Substitutions in a nanobody directed at an HhH-GPD family protein

Target sequence: MPWRRTKDPYRILVSEVMLQQTQVSRVSKKYREFLNAYPAVRTLAKAPLADVLRVWSGLGYNRRAKFLYDAAKK

Starting nanobody sequence: QVQLQESGGGLVQPGGSLRLSCAASGSISSFLVMGWYRQDPGKGRELVALINASGGTLYAGSVKGRFTISRDNAKNTVYLEMSSLKPEDTAVYYCNALRLDPSYGLEQFWGQGTQVTVSS

Predicted starting complex, target first:
Amino acid sequence: MPWRRTKDPYRILVSEVMLQQTQVSRVSKKYREFLNAYPAVRTLAKAPLADVLRVWSGLGYNRRAKFLYDAAKK
Amino acid sequence: QVQLQESGGGLVQPGGSLRLSCAASGSISSFLVMGWYRQDPGKGRELVALINASGGTLYAGSVKGRFTISRDNAKNTVYLEMSSLKPEDTAVYYCNALRLDPSYGLEQFWGQGTQVTVSS
Repeated sequence: MPWRRTKDPYRILVSEVMLQQTQVSRVSKKYREFLNAYPAVRTLAKAPLADVLRVWSGLGYNRRAKFLYDAAKK
Repeated sequence: QVQLQESGGGLVQPGGSLRLSCAASGSISSFLVMGWYRQDPGKGRELVALINASGGTLYAGSVKGRFTISRDNAKNTVYLEMSSLKPEDTAVYYCNALRLDPSYGLEQFWGQGTQVTVSS
């Protein structure tokens, strides 16, 4: 699992949030896609929410994407 | 160096309640995310609840509706109010916090843990 190999707190946070209420098999692909688009918290903070939700598409439970986005906007 | 200290754990009967506290040595307003994880012996840590700086919350499915996470910036403390406790909730509970470092990105901090035991 890609999230098992990292010690980066941002990447760990992303994986933990994705794994809530989503099957592991679906998370593996979306995890890589999300981190390719938003490799750091600052990159996520600058993105439009609509773009973040588009990248999140397929995972469901958009509250999780909003949670991450709002944390990053701090 | 931020230090996190958990308290409020203990032994409680099934159906009981406990309130865990996580006191930070510095301002929690600087943290993007704080939360609680728990760990059974020989297993990895499991996410329990998260709270972000905007007050948004997320819960693991196994605790949703029974646990409430909250924060008090004036006291630099995050709480986990646990109700309707089950034997399955028995674990060491760890406080976790993430702070943005301008040079290195997110820094992660852990408390030392507090034991919660739910047993009849």

The target is an HhH-GPD family protein from Candidatus Kaiserbacteria, possibly a single domain of it. Its site is mostly helical, combining the hydrophobic residues P9, Y10, L13, V17, V41, F67 and A71 with acidic E16 and D70 and basic R42, R63, R64 and K74. The nanobody meets it with all three binding loops (CDR1, CDR2 and CDR3) and some framework residues. Numbering runs sequentially along each chain and follows no antibody scheme.

Every structure, gain, loss and neutral effect here is a computational estimate, not a measurement. Each design is built from and compared with the parent sequence, meaning the best so far. Residues belong to the binder unless labelled as the target's.

The first design combines S to G at position 54 in CDR2 with G to R at position 105 in CDR3. S54 grazes target D70, while G105 has no lasting contact. Once these substitutions are made, the predicted interaction is severely undermined. No reliable binding arrangement emerges, so contacts cannot tell us which substitution is responsible.

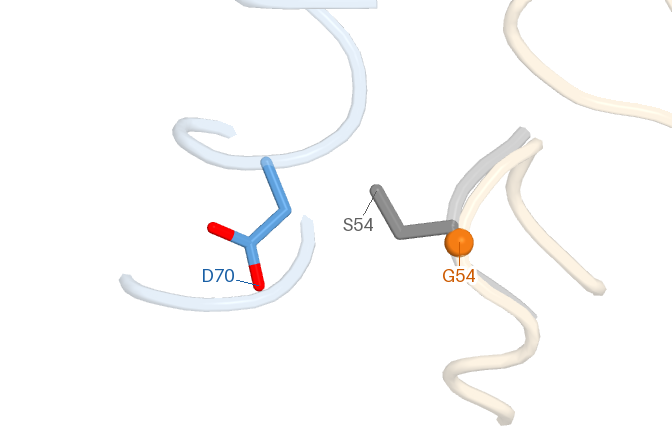
S to G at position 54 beside target D70, with the old side chain gray, the new orange and target residues blue. In every panel, a dashed line is a polar contact in that particular model; some don't hold up in repeat predictions, and the text doesn't count them.

The next design changes L to Q at position 58 in CDR2 and D to E at position 101 in CDR3. L58 rests against target V17, R64 and F67, and D101 brushes target R42. With both in place, the binder is predicted to fall far short of the parent sequence, and its placement is uncertain. A polar amide may suit the leucine's surroundings poorly, though the two effects are not separated.

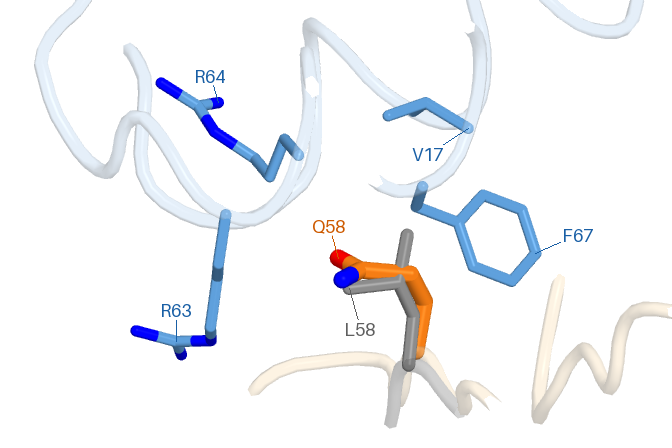
L to Q at position 58, with target V17, R63, R64 and F67.

A to S at position 53 alters a CDR2 residue lying against target K74. The modelled complex stays about as stable as before, and the parent sequence is retained. Serine keeps the same contact, and its hydroxyl appears to add little.

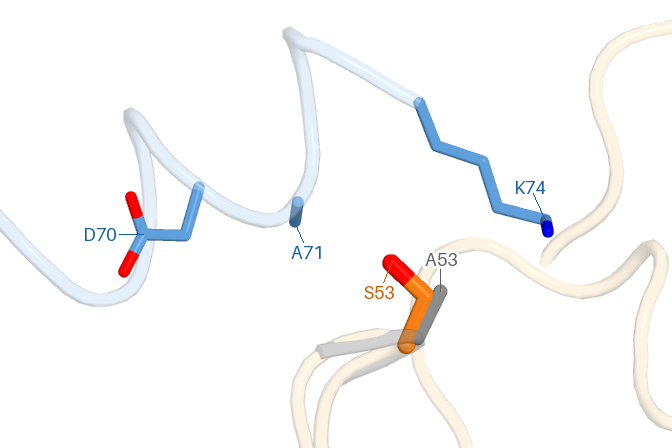
A to S at position 53, with target D70, A71 and K74.

Now consider S to Y at position 30 in CDR1 with N to Y at position 52 in CDR2. S30 only skims target K74, whereas N52 hydrogen-bonds to the backbone of target F67 and sits against target F67 and A71. Under these substitutions, predicted affinity drops sharply, and no dependable complex forms. Tyrosine is probably too bulky to reproduce the asparagine's close approach to the backbone, although position 30 may contribute.

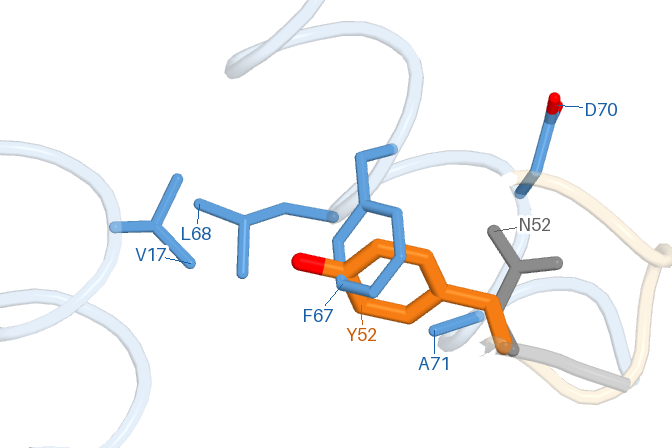
N to Y at position 52, laid onto the parent's pose, with target V17, F67, L68, D70 and A71.

Another design pairs L to F at position 58 with Q to I at position 108 in CDR3. L58 contacts target V17, R64 and F67, and Q108 meets target P9. The pair greatly weakens predicted binding and leaves the binder's position unresolved. Both new residues are hydrophobic, so that property alone seems insufficient here.

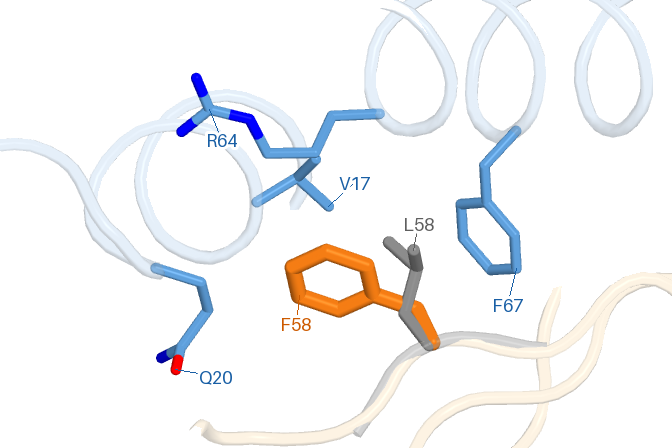
L to F at position 58, with target V17, Q20, R64 and F67.

Next come G to Q at position 56 in CDR2 and L to M at position 106 in CDR3. G56 scarcely reaches target F67, while L106 covers target P9, Y10 and V41. Once both are made, the predicted interaction is strengthened, and this design becomes the parent sequence. Q56 lies against target D70 and hydrogen-bonds to it, while flexible M106 keeps the leucine's partners. An amide donating to a carboxylate is a plausible source of the gain, but neither substitution is tested alone.

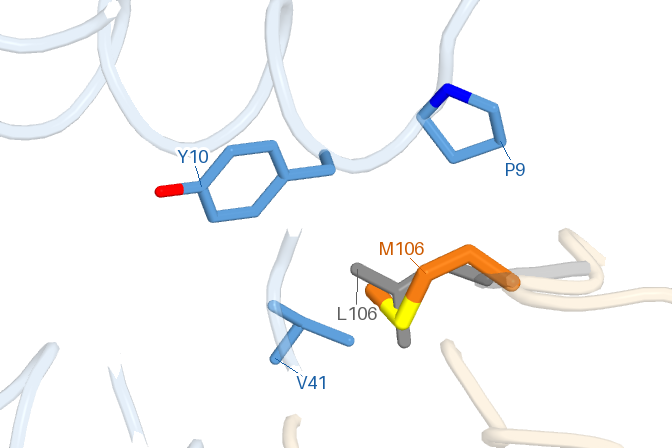
L to M at position 106, with target P9, Y10 and V41.

N to T at position 52 replaces the asparagine bonded to the backbone of target F67. With threonine in place, the binder is predicted to underperform the parent sequence. T52 touches target F67, D70 and A71, and both it and S54 hydrogen-bond to target D70. However, the backbone bond disappears, V33 leaves target L13 and F67, and L47 leaves target E16. The asparagine may therefore help seat the whole binder in a way the new bonds cannot.

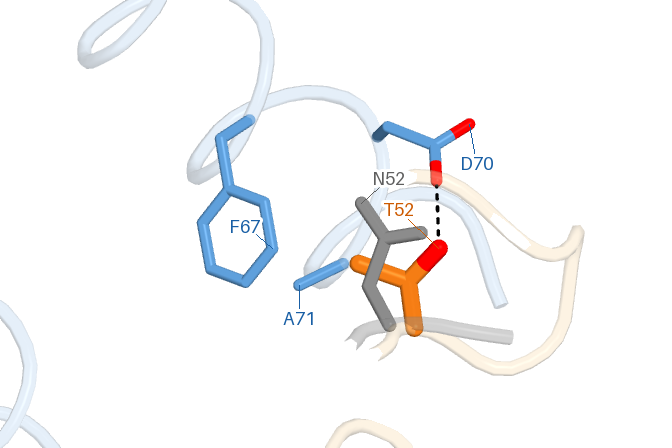
N to T at position 52, with target F67, D70 and A71.

The following design has N to F at position 52 and L to R at position 100 in CDR3. N52 engages target F67 and A71, and L100 leans on target V41. Owing to this pair, the modelled complex weakens greatly and has no trustworthy geometry. A phenyl ring cannot supply the asparagine's hydrogen bond, and arginine brings charge to a nonpolar contact, so either could be costly.

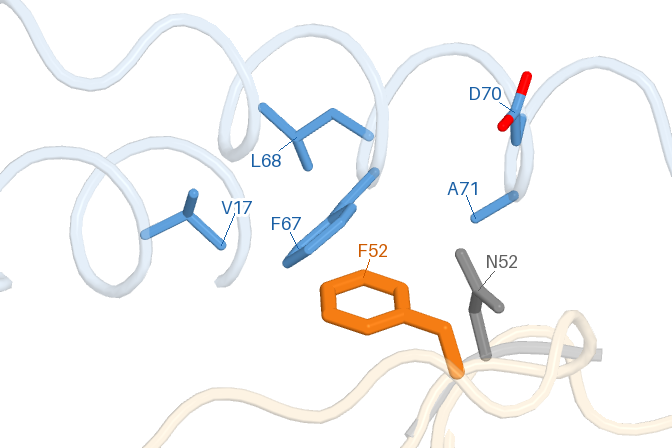
N to F at position 52, with target V17, F67, L68, D70 and A71.

L to K at position 98 changes a CDR3 residue that rests on target L13. Under this substitution, predicted affinity goes up, and K98 joins the parent sequence. Lysine contacts target P9 as well as L13, framework Y37 gains a hydrogen bond to target E16, and Q56 settles against target F67. The lysine's hydrocarbon stem probably stands in for leucine, and its charge may complement nearby target E16, although no salt bridge is seen.

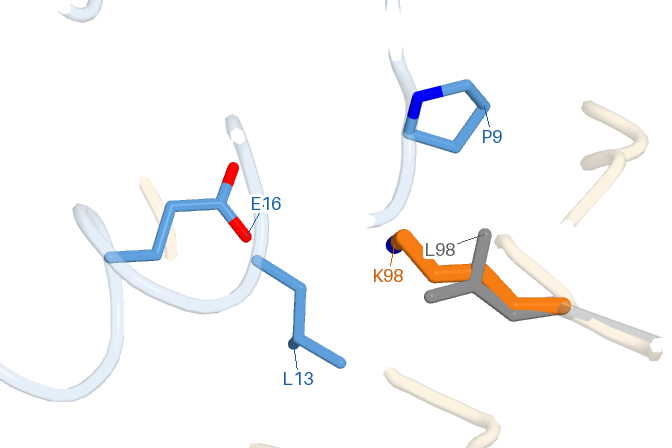
L to K at position 98, with target P9, L13 and E16.

L to F at position 58 now appears alone, replacing the leucine against target V17, R64 and F67. It greatly weakens predicted binding. F58 keeps those partners and adds target Q20, but Q56 loses touch with target F67. The larger, rigid ring may disturb the local fit: touching more of the target need not mean fitting it better.

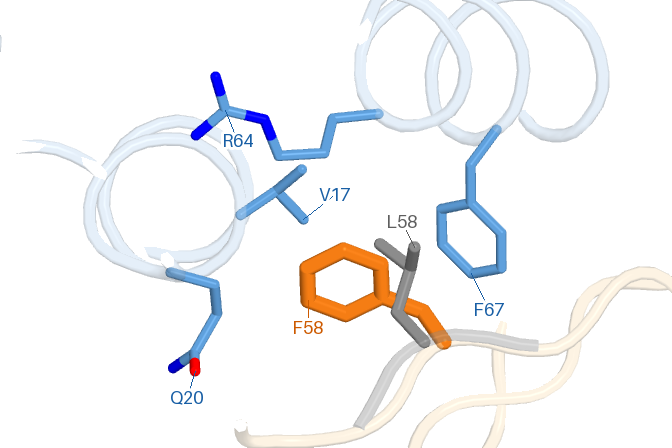
L to F at position 58, with target V17, Q20, R64 and F67.

The next design joins L to F at position 50 in CDR2 with D to S at position 101. L50 sits on target F67, and D101 lightly contacts target R42. Once these are made, the predicted interaction is badly undermined. F50 reaches target L13, E16, V17 and F67, while S101 holds no stable contact. Elsewhere Q56, K98 and L100 lose target F67, P9 and R42, respectively. The ring may wedge the surfaces apart, though removing an acid near target R42 could also matter.

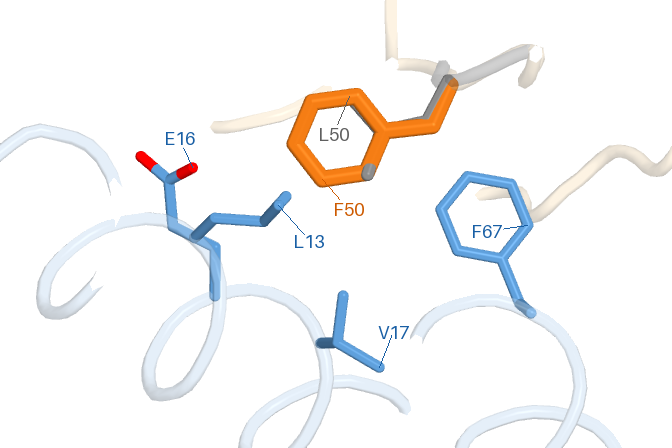
L to F at position 50, with target L13, E16, V17 and F67.

L to E at position 50 is then combined with T to I at position 57, also in CDR2. L50 presses on target F67, which T57 merely grazes. With these in place, the binder is predicted to do far worse than the parent sequence and finds no convincing placement. Burying a carboxylate beside an aromatic ring is a likely penalty, but I57 cannot be cleared.

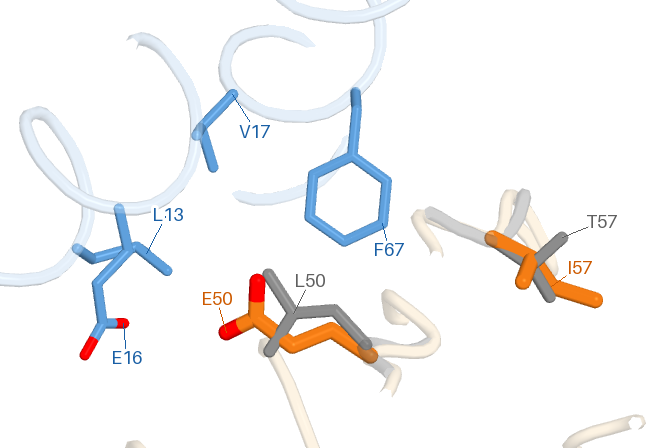
L to E at position 50 and T to I at position 57, laid onto the parent's pose, with target L13, E16, V17 and F67.

L to R at position 58 exchanges the leucine touching target V17, R64 and F67 for a long, positive side chain. Owing to this substitution, the modelled complex weakens drastically, with no reliable structure. Arginine probably fits this compact, largely nonpolar spot poorly, and target R64 may repel it.

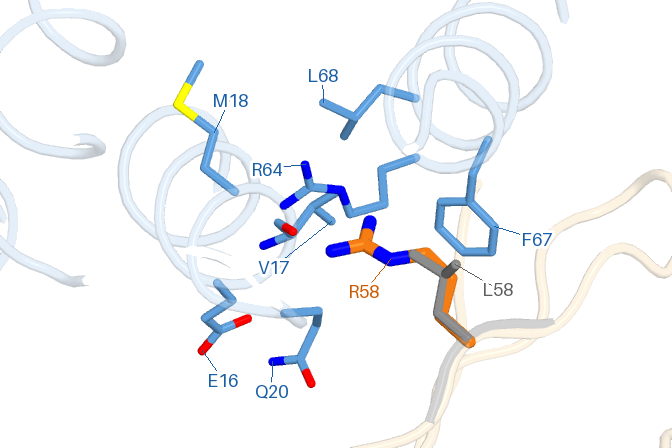
L to R at position 58, laid onto the parent's pose, with target residues including V17, R64 and F67.

Another design makes L to A at position 58 and L to G at position 100. L58 has the same partners as before, and L100 lies against target V41 and R42. Under these substitutions, predicted affinity falls steeply. A58 only brushes target Q20, R64 and F67, G100 has no persistent contact, and L32 loses target A71. Lost hydrophobic packing is the likely cause, at either position or both.

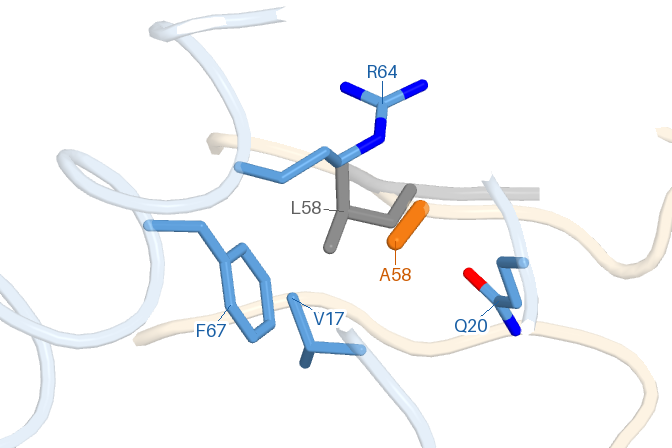
L to A at position 58, with target V17, Q20, R64 and F67.

P to W at position 102 replaces a CDR3 proline whose backbone hydrogen-bonds to target R42. This leaves predicted binding essentially unchanged, and the parent sequence stands. W102 makes no lasting contact, and S29, L32 and L100 lose their links to target K74, A71 and V41, respectively. Y104 now meets target R42, which may partly compensate.

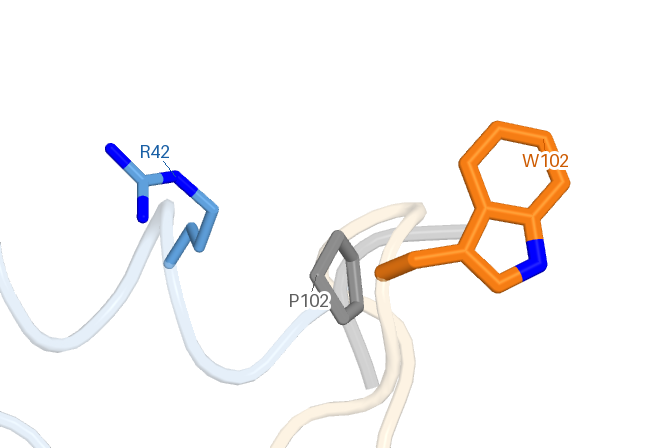
P to W at position 102, with target R42.

F to Y at position 31 adds a hydroxyl to a CDR1 residue that hardly reaches target K74. Once it is made, the predicted interaction is roughly preserved, and the substitution is not carried forward. Y31 has no stable partner, and K98 slips off target P9, suggesting that neither contact matters much.

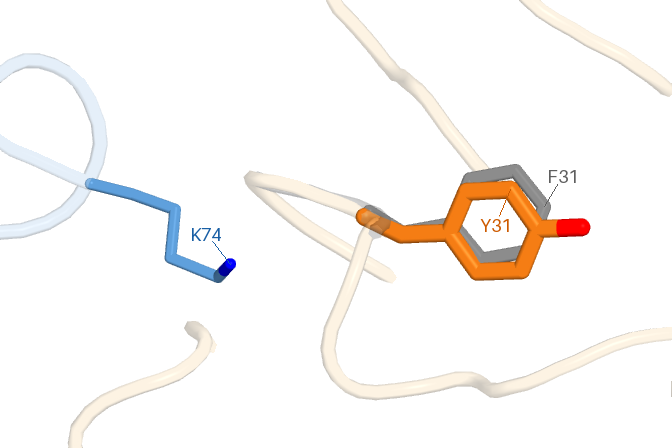
F to Y at position 31, with target K74.

Y to D at position 104 alters a CDR3 residue with no persistent target contact. With aspartate in place, the binder is predicted to outperform the parent sequence and replaces it. D104 lies against target R42 and forms a salt bridge with it, while K98 loses target P9. Pairing opposite charges probably turns an idle position into a useful one.

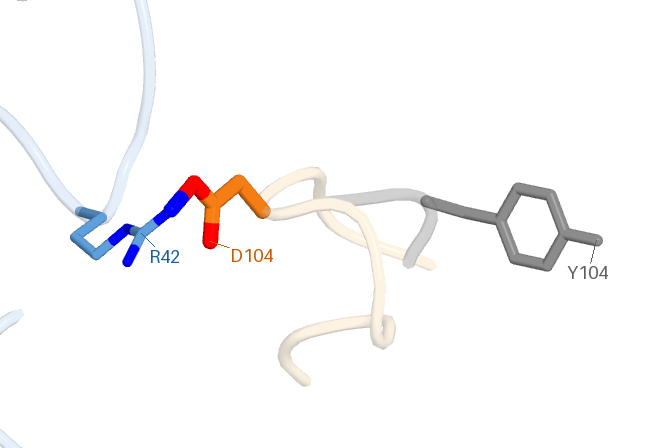
Y to D at position 104, with the old binder laid onto the new pose beside target R42.

Y to S at position 59 in CDR2 comes together with G to R at position 105. Y59 skims target Q20, and G105 skims target V41. Owing to this pair, the modelled complex strengthens, and both are kept. S59 still only brushes target Q20 and R105 has no steady partner, so the contacts do not explain the gain. R105 also appears in the first design, which suggests that the loss there depends on G54 or on the different parent sequence.

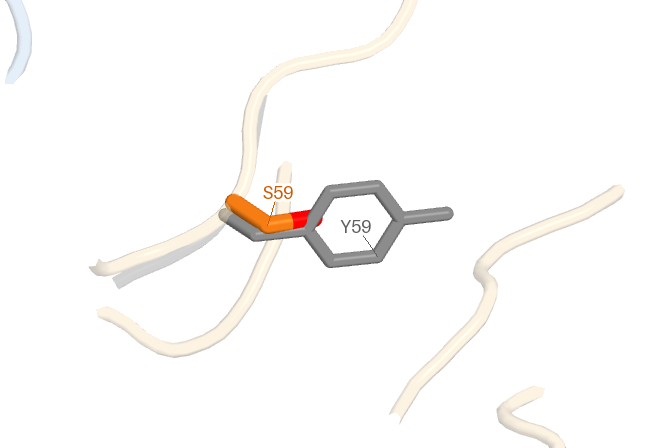
Y to S at position 59, with no target residue close enough to draw.

This design is the best overall, predicted to bind far better than the start: QVQLQESGGGLVQPGGSLRLSCAASGSISSFLVMGWYRQDPGKGRELVALINASGQTLSAGSVKGRFTISRDNAKNTVYLEMSSLKPEDTAVYYCNAKRLDPSDRMEQFWGQGTQVTVSS

It carries the new residues Q56, S59, K98, D104, R105 and M106, and its interface is modelled with confidence.

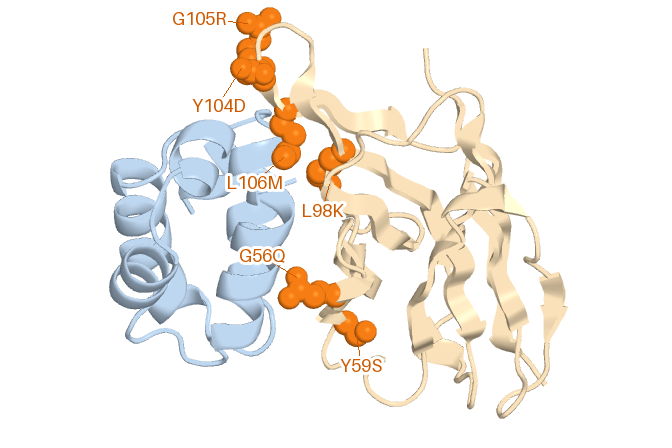
The final complex, with the target pale blue, the binder pale orange and side chains that differ from the start as orange spheres.

The predictions favor a closely fitted hydrophobic center. V33, L50 and L58 gather around target F67, with asparagine at position 52 bonding to its backbone. In CDR3, the stem of K98, together with L100 and M106, covers the surface formed by target P9, Y10, L13 and V41. Around these, the predictions favor matched polar partners: glutamine at position 56 for target D70, tyrosine at 37 for target E16 and aspartate at 104 for target R42. S59 and R105 are supported only as a pair, while positions 31, 53 and 102 tolerate the substitutions tried without benefit.

The predictions argue against replacing N52, or putting aromatic or positively charged residues at position 58. With less certainty, because those designs carry paired substitutions, they also disfavor polar or small residues at 58 and the replacement of L50 or L100. Overall, they favor preserving the shape of the center and adding complementary hydrogen bonds and charges around it.